Designing a minibinder against a bacterial cupin

Our target is a cupin domain-containing protein from bacteria. The site is a broad stretch of its beta strands and adjoining loops, offering exposed backbone, aromatic and aliphatic side chains, and scattered charges.

Here is the target: MGCIIFRKTNHFTDKTQNIVIDTNNILWLQGQGNLEVMPLFEQTTLVKWTKNEKFISHKHWGGEEIYVLNGIFMDEYGKYPKGTWIRSPHLSQHFPYVEDETIIFVKTGHL

And here is our starting binder, 68 residues long: MKEREVIKGEGDYLIIISKKYKVKGLPRVVKDDDYIFFPGLTEKEYKKVLKKLDKEKIPYIVIKNNIN

Folding the sequences together gives this model.
Amino acid sequence: MGCIIFRKTNHFTDKTQNIVIDTNNILWLQGQGNLEVMPLFEQTTLVKWTKNEKFISHKHWGGEEIYVLNGIFMDEYGKYPKGTWIRSPHLSQHFPYVEDETIIFVKTGHL
Amino acid sequence: MKEREVIKGEGDYLIIISKKYKVKGLPRVVKDDDYIFFPGLTEKEYKKVLKKLDKEKIPYIVIKNNIN
């Protein structure tokens, strides 16, 4: 069983081997609060939310893109089950929460 | 009032490639300033996308969450 760790400064290049990441087989790192994280490359991160986790969001300079890998990601605008891609505009705010374990892919703006 | 975009897929697979490539005829293409994403792919869609990317020798990252 292997572990794939990406550094924040890693760049996606033409010469990189094709990579398959199974979220069940990665090393999760401690994030803010009870969140667990795996930085991937540049501004992208996997985030695991534990049951009933809530996060106070800040404005997103450059916007935010979220893909729900497992579970249901929720905020005041809706509930987003796995397979959902959400693009939030520049300087938007929301107050995300989950009811059960949820894993998301996040790409933030450059701020 | 701000508007967000929501794209729904049914599957467990996300594929990511560099924005510099041109791809046609593939499901749920999402582009931003940095990357091209194929979100919410079913297993059948995932295999179709990989087959085309392999044929064109386009490097990719796959992120999946399958039940063990």
């Amino acid at each position: 069983m292997g572990c794939i760790i990406f550094r924040k400064t890693n760049h996606f290049t033409d010469k990189t081997q094709n990579i398959v990441i199974d979220t069940n087989n990665i090393l999760w790192l401690q994030g803010q609060g009870n969140l667990e994280v795996m930085p991937l490359f540049e501004q992208t991160t996997l985030v695991k939310w534990t049951k009933n986790e809530k996060f106070i969001s800040h404005k997103h300079w450059g916007g935010e893109e979220i893909y729900v890998l497992n579970g249901i990601f929720m905020d005041e605008y809706g509930k987003y089950p796995k397979g959902t891609w959400i693009r939030s505009p520049h300087l938007s705010q929301h107050f995300p929460y989950v009811e059960d374990e949820t894993i998301i892919f996040v790409k933030t703006g450059h701020l | 009032m701000k508007e967000r975009e929501v794209i729904k897929g049914e599957g467990d697979y996300l594929i990511i490639i560099s924005k510099k490539y041109k791809v046609k005829g593939l499901p749920r293409v999402v582009k931003d300033d940095d990357y091209i994403f194929f979100p919410g792919l079913t297993e059948k869609e995932y295999k179709k996308v990989l087959k085309k990317l392999d044929k064109e020798k386009i490097p990719y990252i796959v992120i999946k969450n399958n039940i063990n």

Every structure here is predicted, and every verdict on binding is computed from those structures rather than measured. A script makes each variant from the incumbent, the best design so far. Edited residues are always the binder's, and the partners they touch are always the target's.

1. We begin with p.Ile7Gln, in the binder's first strand, where isoleucine pairs backbone to backbone with target Trp85. The predicted effect on binding is neutral, so we keep the starting design. Glutamine makes the same hydrogen bond, probably because that bond needs no particular side chain.

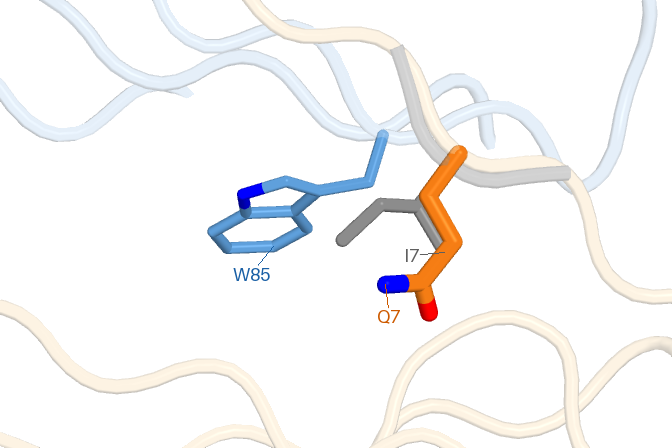
Here is p.Ile7Gln beside target Trp85, with the old side chain gray, the new one orange and the target's residues blue. Each close-up shows one of several predicted models, with close polar atoms joined by dashes; only those that persist from model to model count as bonds in the text.

2. Next is p.Ser18Leu, in the second strand, where serine only grazes target Phe12. Per the model, the edit probably enhances recognition of the target, and this variant becomes the incumbent. Leucine rests against Phe12, Thr13 and Asp14, suggesting that a longer, hydrophobic side chain covers loop surface that serine could not reach.

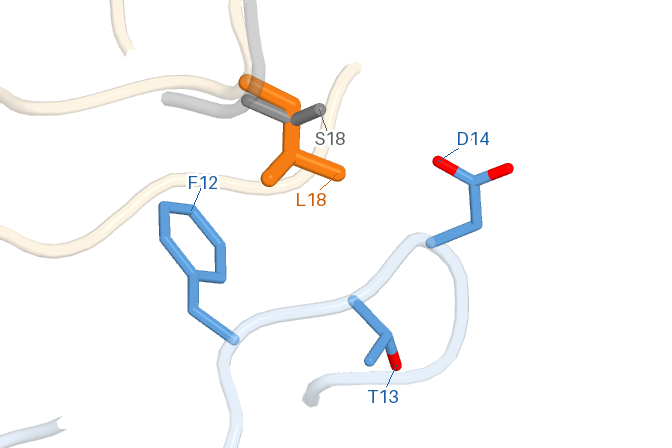
We see p.Ser18Leu with target Phe12, Thr13 and Asp14.

3. In p.Val6Lys/p.Asp32Asn, the first-strand valine lies against target Tyr80, while the loop aspartate forms a salt bridge with Lys107 near the like-charged Glu65. Per the model, binding moves downward relative to the incumbent. Asparagine hydrogen-bonds to Glu65 but gives up the bridge, and lysine only brushes Tyr80. Either loss could outweigh the relief of repulsion.

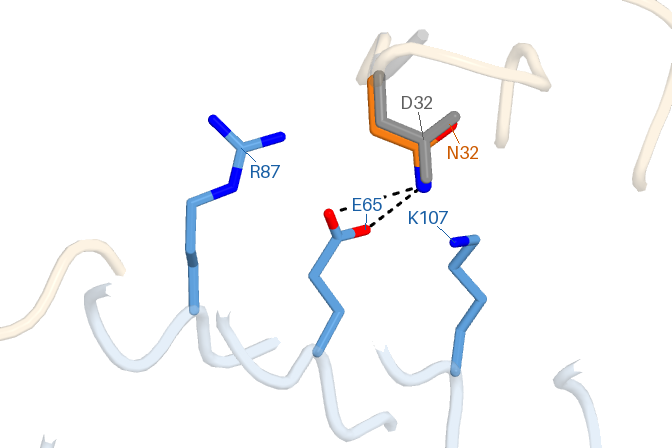
This is p.Asp32Asn among target Glu65, Arg87 and Lys107.

4. Now to the fourth strand, with p.Ile61Leu/p.Lys64His. Isoleucine touches target Phe12 and Phe41; lysine lies against Val20 and Asp22 and pairs its backbone with Ile21 and Thr23. In silico, affinity declines relative to the incumbent. Leucine keeps both aromatic partners and adds Ile19, but histidine makes no stable contact. The strand's end may be coming loose, though we cannot separate the two edits.

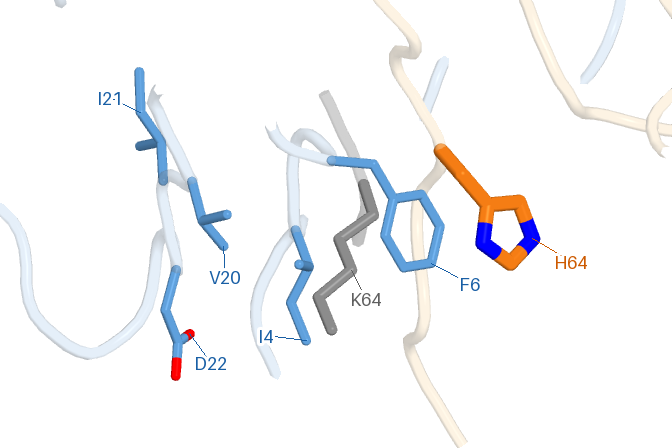
Here p.Lys64His appears with target residues including Val20, Ile21 and Asp22.

5. Consider p.Tyr13Phe/p.Ile63Val. The second-strand tyrosine skims target Tyr67, and the fourth-strand isoleucine nestles among Ile21, Leu46, Leu69 and Phe105. This variant should bind about as well as the incumbent, which stays. Phenylalanine remains marginal, and valine keeps only Leu46 and Leu69, so some of that packing seems dispensable.

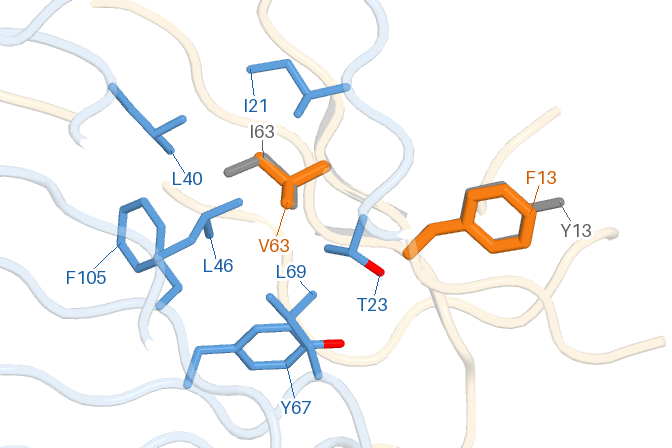
We see p.Tyr13Phe/p.Ile63Val with target residues including Ile21, Leu46, Tyr67, Leu69 and Phe105.

6. With p.Tyr60Gln/p.Ile61Leu we change fourth-strand neighbours: tyrosine makes backbone hydrogen bonds to target Asn18 and Ile19, and isoleucine touches Phe12 and Phe41. Carrying both edits, the binder is predicted to bind worse than the incumbent. Those contacts survive and leucine adds Ile19 and Ile21, although binder Lys64 loses a hydrogen bond to Thr23. The contacts explain little here. Leucine at 61 has now featured in two setbacks, but never alone.

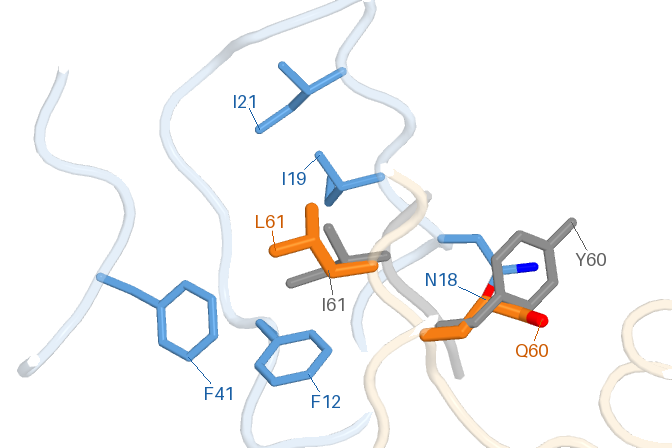
Target Phe12, Asn18, Ile19, Ile21 and Phe41 accompany p.Tyr60Gln/p.Ile61Leu.

7. Next comes p.Asp34Pro/p.Tyr35Lys. The loop aspartate forms a salt bridge with target Lys107; the third-strand tyrosine touches Phe12, Phe41 and Lys107 and hydrogen-bonds to Glu42. The computed effect on binding is negative. The binder shifts on the target, proline has no lasting partner, and lysine touches only Lys107. Lost aromatic packing and a positive charge placed beside another are both plausible causes.

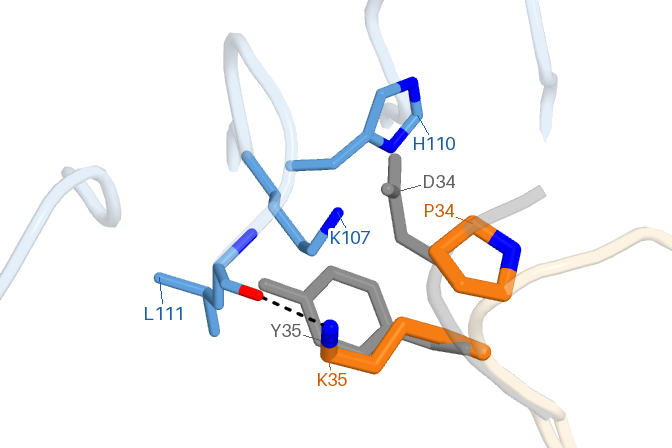
Here is p.Asp34Pro/p.Tyr35Lys near target Lys107, His110 and Leu111, with the old binder overlaid on the new pose.

8. Both edits in p.Arg4Ala/p.Asp33Arg fall in loops. Arg4 forms a salt bridge with target Asp75, leans on Tyr77 and Ile86, and hydrogen-bonds to Tyr80 and His94; Asp33 hydrogen-bonds to His110. Per the model, the pair probably impairs recognition of the target. Both replacements make only glancing contacts. Dismantling the arginine's network is the likelier cause, though it is not isolated.

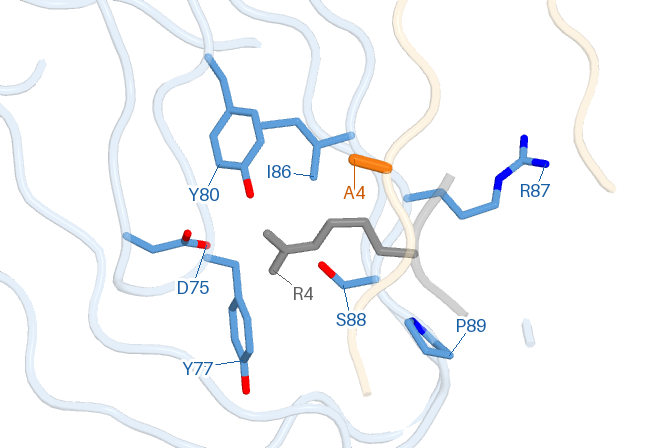
We see p.Arg4Ala with target residues including Asp75, Tyr77, Tyr80 and Ile86.

9. In the binder's tail, p.Ile67Leu changes a residue that just brushes target Asn24. Per the model, binding moves neither up nor down, and the incumbent stays. Leucine brushes the same residue, so there is apparently little here to gain or lose.

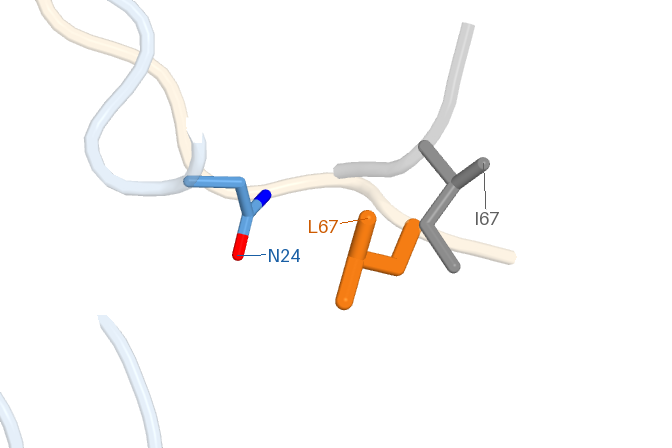
This is p.Ile67Leu beside target Asn24.

10. Take p.Asp34His/p.Ile61Val, which changes the aspartate bridging to target Lys107 and the isoleucine against Phe12 and Phe41. In silico, affinity is on par with the incumbent, which we keep. Valine retains both partners and adds Ile19. Histidine loses the salt bridge, but binder Asp33 takes it over, so a neighbouring acid may be able to compensate.

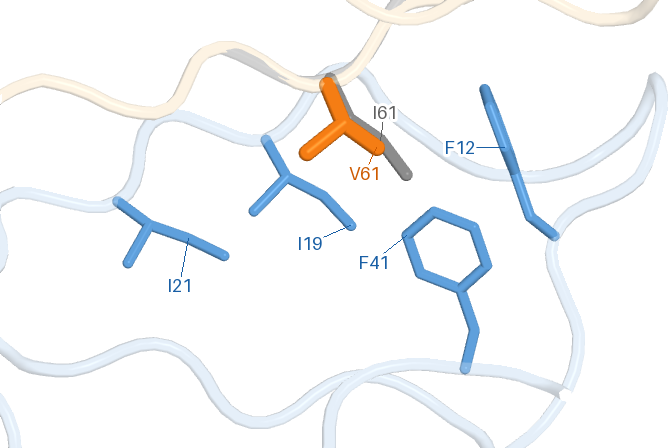
Here p.Ile61Val sits among target Phe12, Ile19, Ile21 and Phe41.

11. In p.Tyr13Lys/p.Val62Thr, the tyrosine skims target Tyr67, while the fourth-strand valine covers Val20 and pairs its backbone with Ile19 and Ile21. This variant is expected to bind far less tightly than the incumbent. Lysine gains a backbone hydrogen bond to Tyr67; threonine keeps the pairing but loses Val20. Elsewhere, binder Leu18 and Lys20 let go of target Asp14. A hydroxyl on a hydrophobic surface may contribute, but the contacts do not fully explain so large a drop.

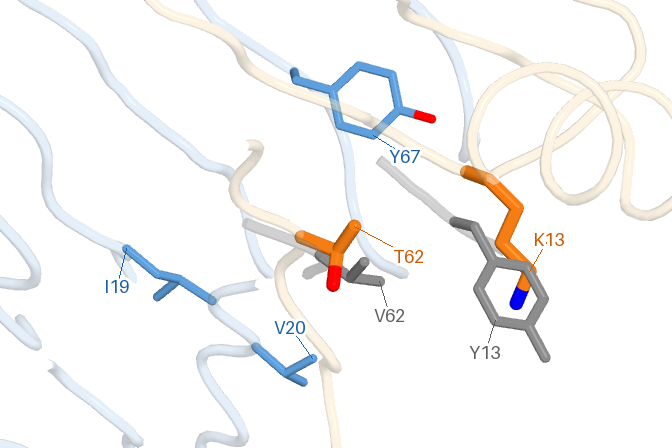
We see p.Tyr13Lys/p.Val62Thr with target Ile19, Val20 and Tyr67.

12. Now p.Lys31Phe, at a loop residue whose backbone hydrogen-bonds to target Arg87. Carrying it, the binder is modelled to bind like the incumbent, and we leave it behind. Phenylalanine preserves the bond, which again suggests that a backbone contact can tolerate quite different side chains.

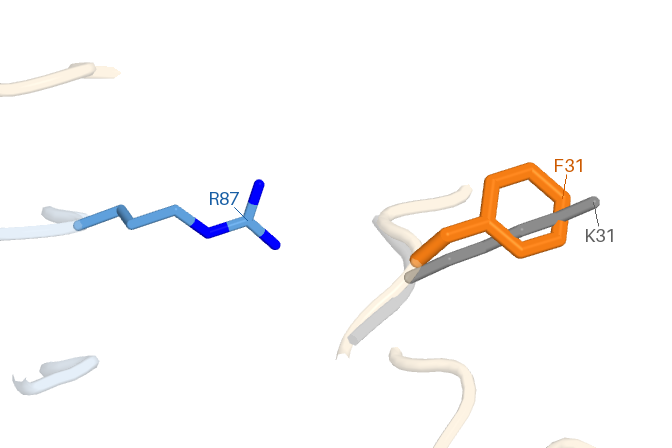
This is p.Lys31Phe beside target Arg87.

13. With p.Leu18Tyr/p.Val62Met we revisit the leucine against target Phe12, Thr13 and Asp14, and the valine over Val20. The predicted effect on binding is negative. Methionine keeps valine's contacts. Tyrosine holds Phe12 and hydrogen-bonds to Glu42, but leaves Thr13 and Asp14. Binder Ile16 and Tyr35 also lose Phe12, and binder Lys20 loses its salt bridge. The ring may crowd its neighbours, though methionine could share the blame.

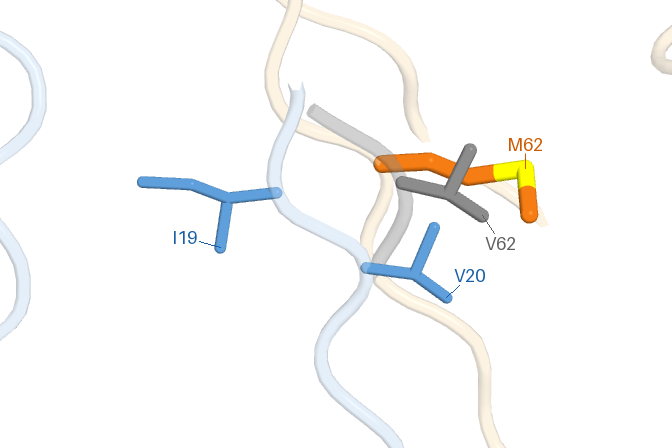
Here is p.Val62Met with target Ile19 and Val20.

14. Next is p.Ile16Trp/p.Gly40Tyr. The second-strand isoleucine touches target Phe12, Phe41 and Phe105, and the loop glycine's backbone hydrogen-bonds to Tyr67. Per the model, these edits probably impair recognition of the target. Tyrosine gains packing against Tyr67, Gly83, Thr84 and Trp85, yet tryptophan loses Phe12, and binder Leu14 loses Trp85 and Phe105. Added bulk at either position may disturb the existing fit.

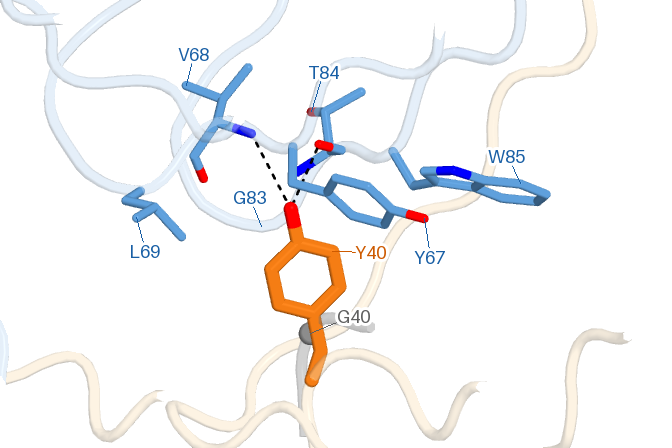
We see p.Gly40Tyr with target Tyr67, Val68, Leu69, Gly83, Thr84 and Trp85.

15. In p.Met1Phe/p.Lys64Arg, the terminal methionine has no regular partner, while the lysine runs along target Val20 to Thr23. Per the model, binding moves neither up nor down, so the incumbent stands. Phenylalanine grazes Ser92. Arginine keeps the backbone pairing and adds a salt bridge to Asp22, which may be worth little if water competes for those charges.

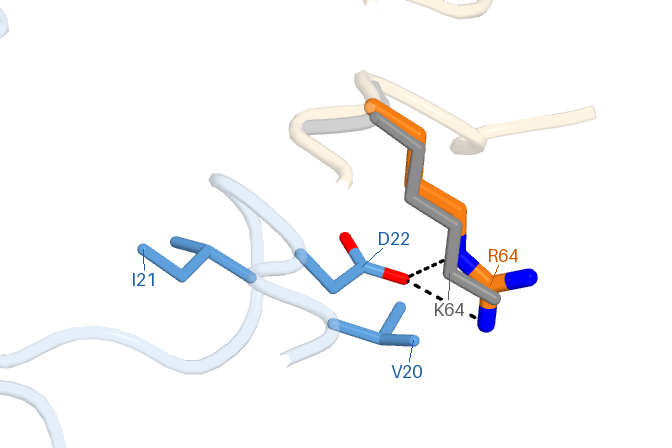
Target Val20, Ile21 and Asp22 accompany p.Lys64Arg.

16. Then comes p.Pro39Trp/p.Lys64Val, changing a loop proline against target Tyr67 and Trp85, and that same lysine. In silico, affinity is level with the incumbent, which remains. Tryptophan keeps proline's partners; valine loses Val20 but still pairs with Ile21 and Thr23. Taken with histidine and arginine, this suggests that backbone pairing matters more than charge at position 64.

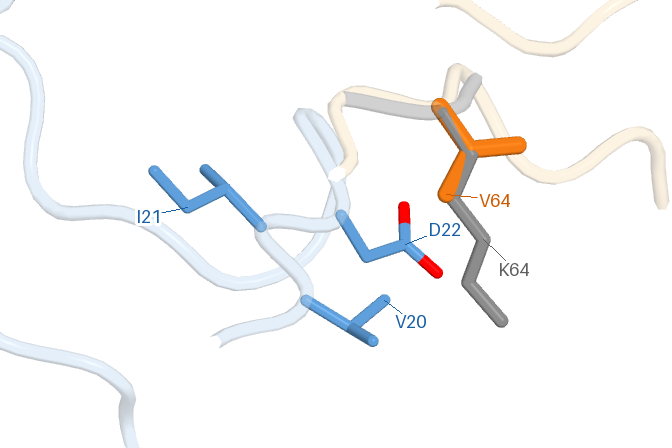
This is p.Lys64Val beside target Val20, Ile21 and Asp22.

17. Consider p.Glu3Asp/p.Gly40Asn. The loop glutamate skims target Pro89, and the glycine offers Tyr67 its backbone hydrogen bond. This variant is predicted to bind more tightly than the incumbent, and replaces it. Aspartate settles against Pro89. Asparagine keeps the backbone bond and adds packing and hydrogen bonds with Tyr67 and Gly83. A modest polar side chain may fit here better than tyrosine, although either edit could supply the gain.

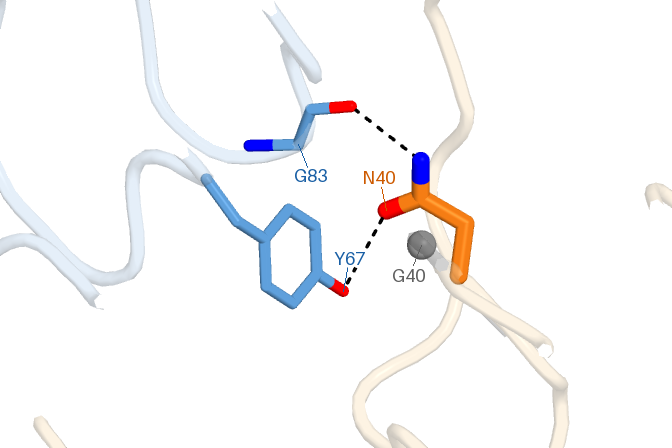
Here is p.Gly40Asn with target Tyr67 and Gly83.

18. In p.Leu14Met/p.Asp33His, the second-strand leucine sits among target Tyr67, Trp85 and Phe105, and the aspartate now only grazes His110. Carrying these edits, the binder is expected to bind worse than the incumbent. Methionine keeps those aromatic partners, histidine finds none of its own, and binder Asn66 loses hydrogen bonds to Asp22 and Thr23. The cause is unclear; methionine's flexibility or the lost negative charge might contribute.

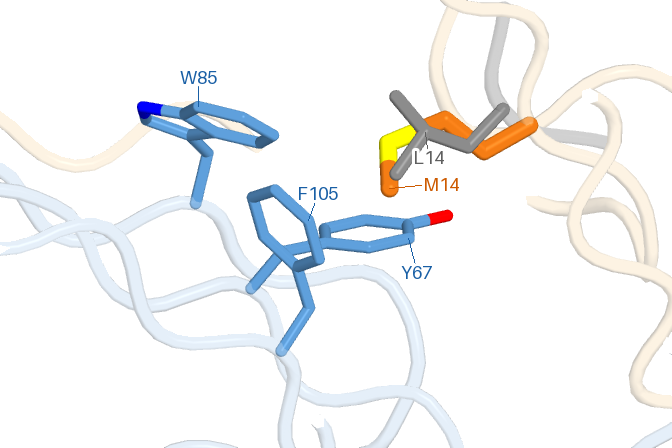
We see p.Leu14Met among target Tyr67, Trp85 and Phe105.

19. Now take p.Arg28Pro/p.Ile67Leu. The loop arginine has no stable target contact, while the isoleucine by now rests on Thr23, Asn70 and Ile103. The predicted effect on binding is positive, and we keep both edits. Leucine adds Leu69, and proline, still without a partner, may stiffen its loop. The same leucine was neutral in variant 9, so the gain could reflect its changed surroundings, the proline, or both.

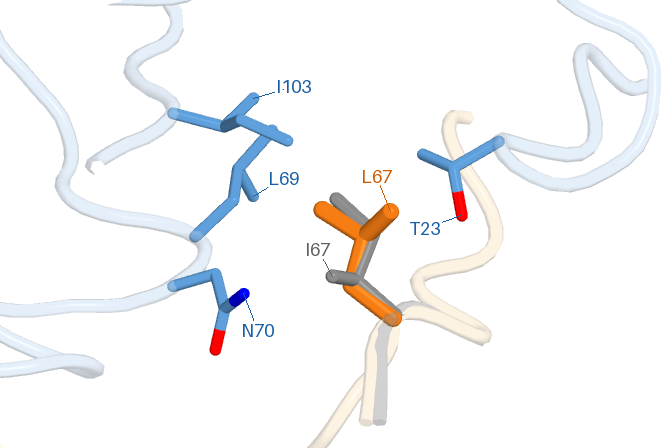
This is p.Ile67Leu with target Thr23, Leu69, Asn70 and Ile103.

Our best design therefore carries p.Glu3Asp/p.Ser18Leu/p.Arg28Pro/p.Gly40Asn/p.Ile67Leu, and is predicted to bind far better than the start.

Here is its sequence: MKDREVIKGEGDYLIIILKKYKVKGLPPVVKDDDYIFFPNLTEKEYKKVLKKLDKEKIPYIVIKNNLN

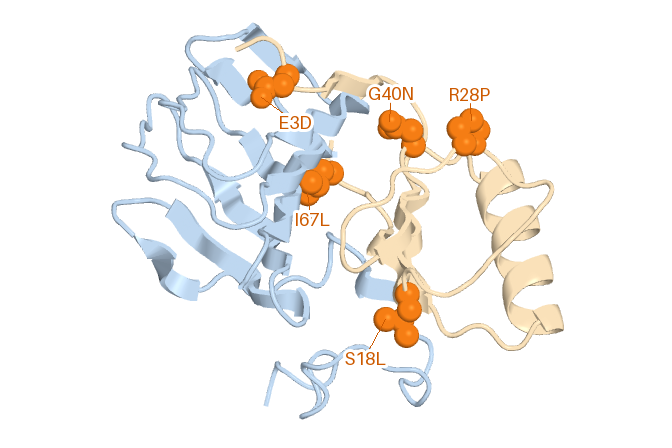
The whole final complex shows the target in pale blue, the binder in pale orange, and side chains that differ from the start as orange spheres.

So what does this target want? The predictions favor backbone pairing along two stretches: binder residues 5, 7 and 9 with target Arg87, Trp85 and Gly83, and binder residues 62 and 64 with target Ile19, Ile21 and Thr23. They favor covering the target's aromatics with aliphatic side chains at binder positions 14, 16, 18 and 61, alongside binder Tyr35 and Phe37. Leucine at 18 is the one gain traced to a single edit.

Around that core, the predictions favor arginine at binder position 4 for target Asp75, and acids around binder positions 32 to 34 for target Lys107. They also favor the binder's Asp3 with Asn40, and Pro28 with Leu67, each supported as a pair.

What to avoid is less certain, because every setback involves two edits. Still, the predictions lean against large rings at binder positions 16, 18 and 40, leucine at 61, replacing Val6, Tyr35 or Val62 in the binder, and anything that unpairs its fourth strand. Above all, they favor new contacts that leave the core packing in place.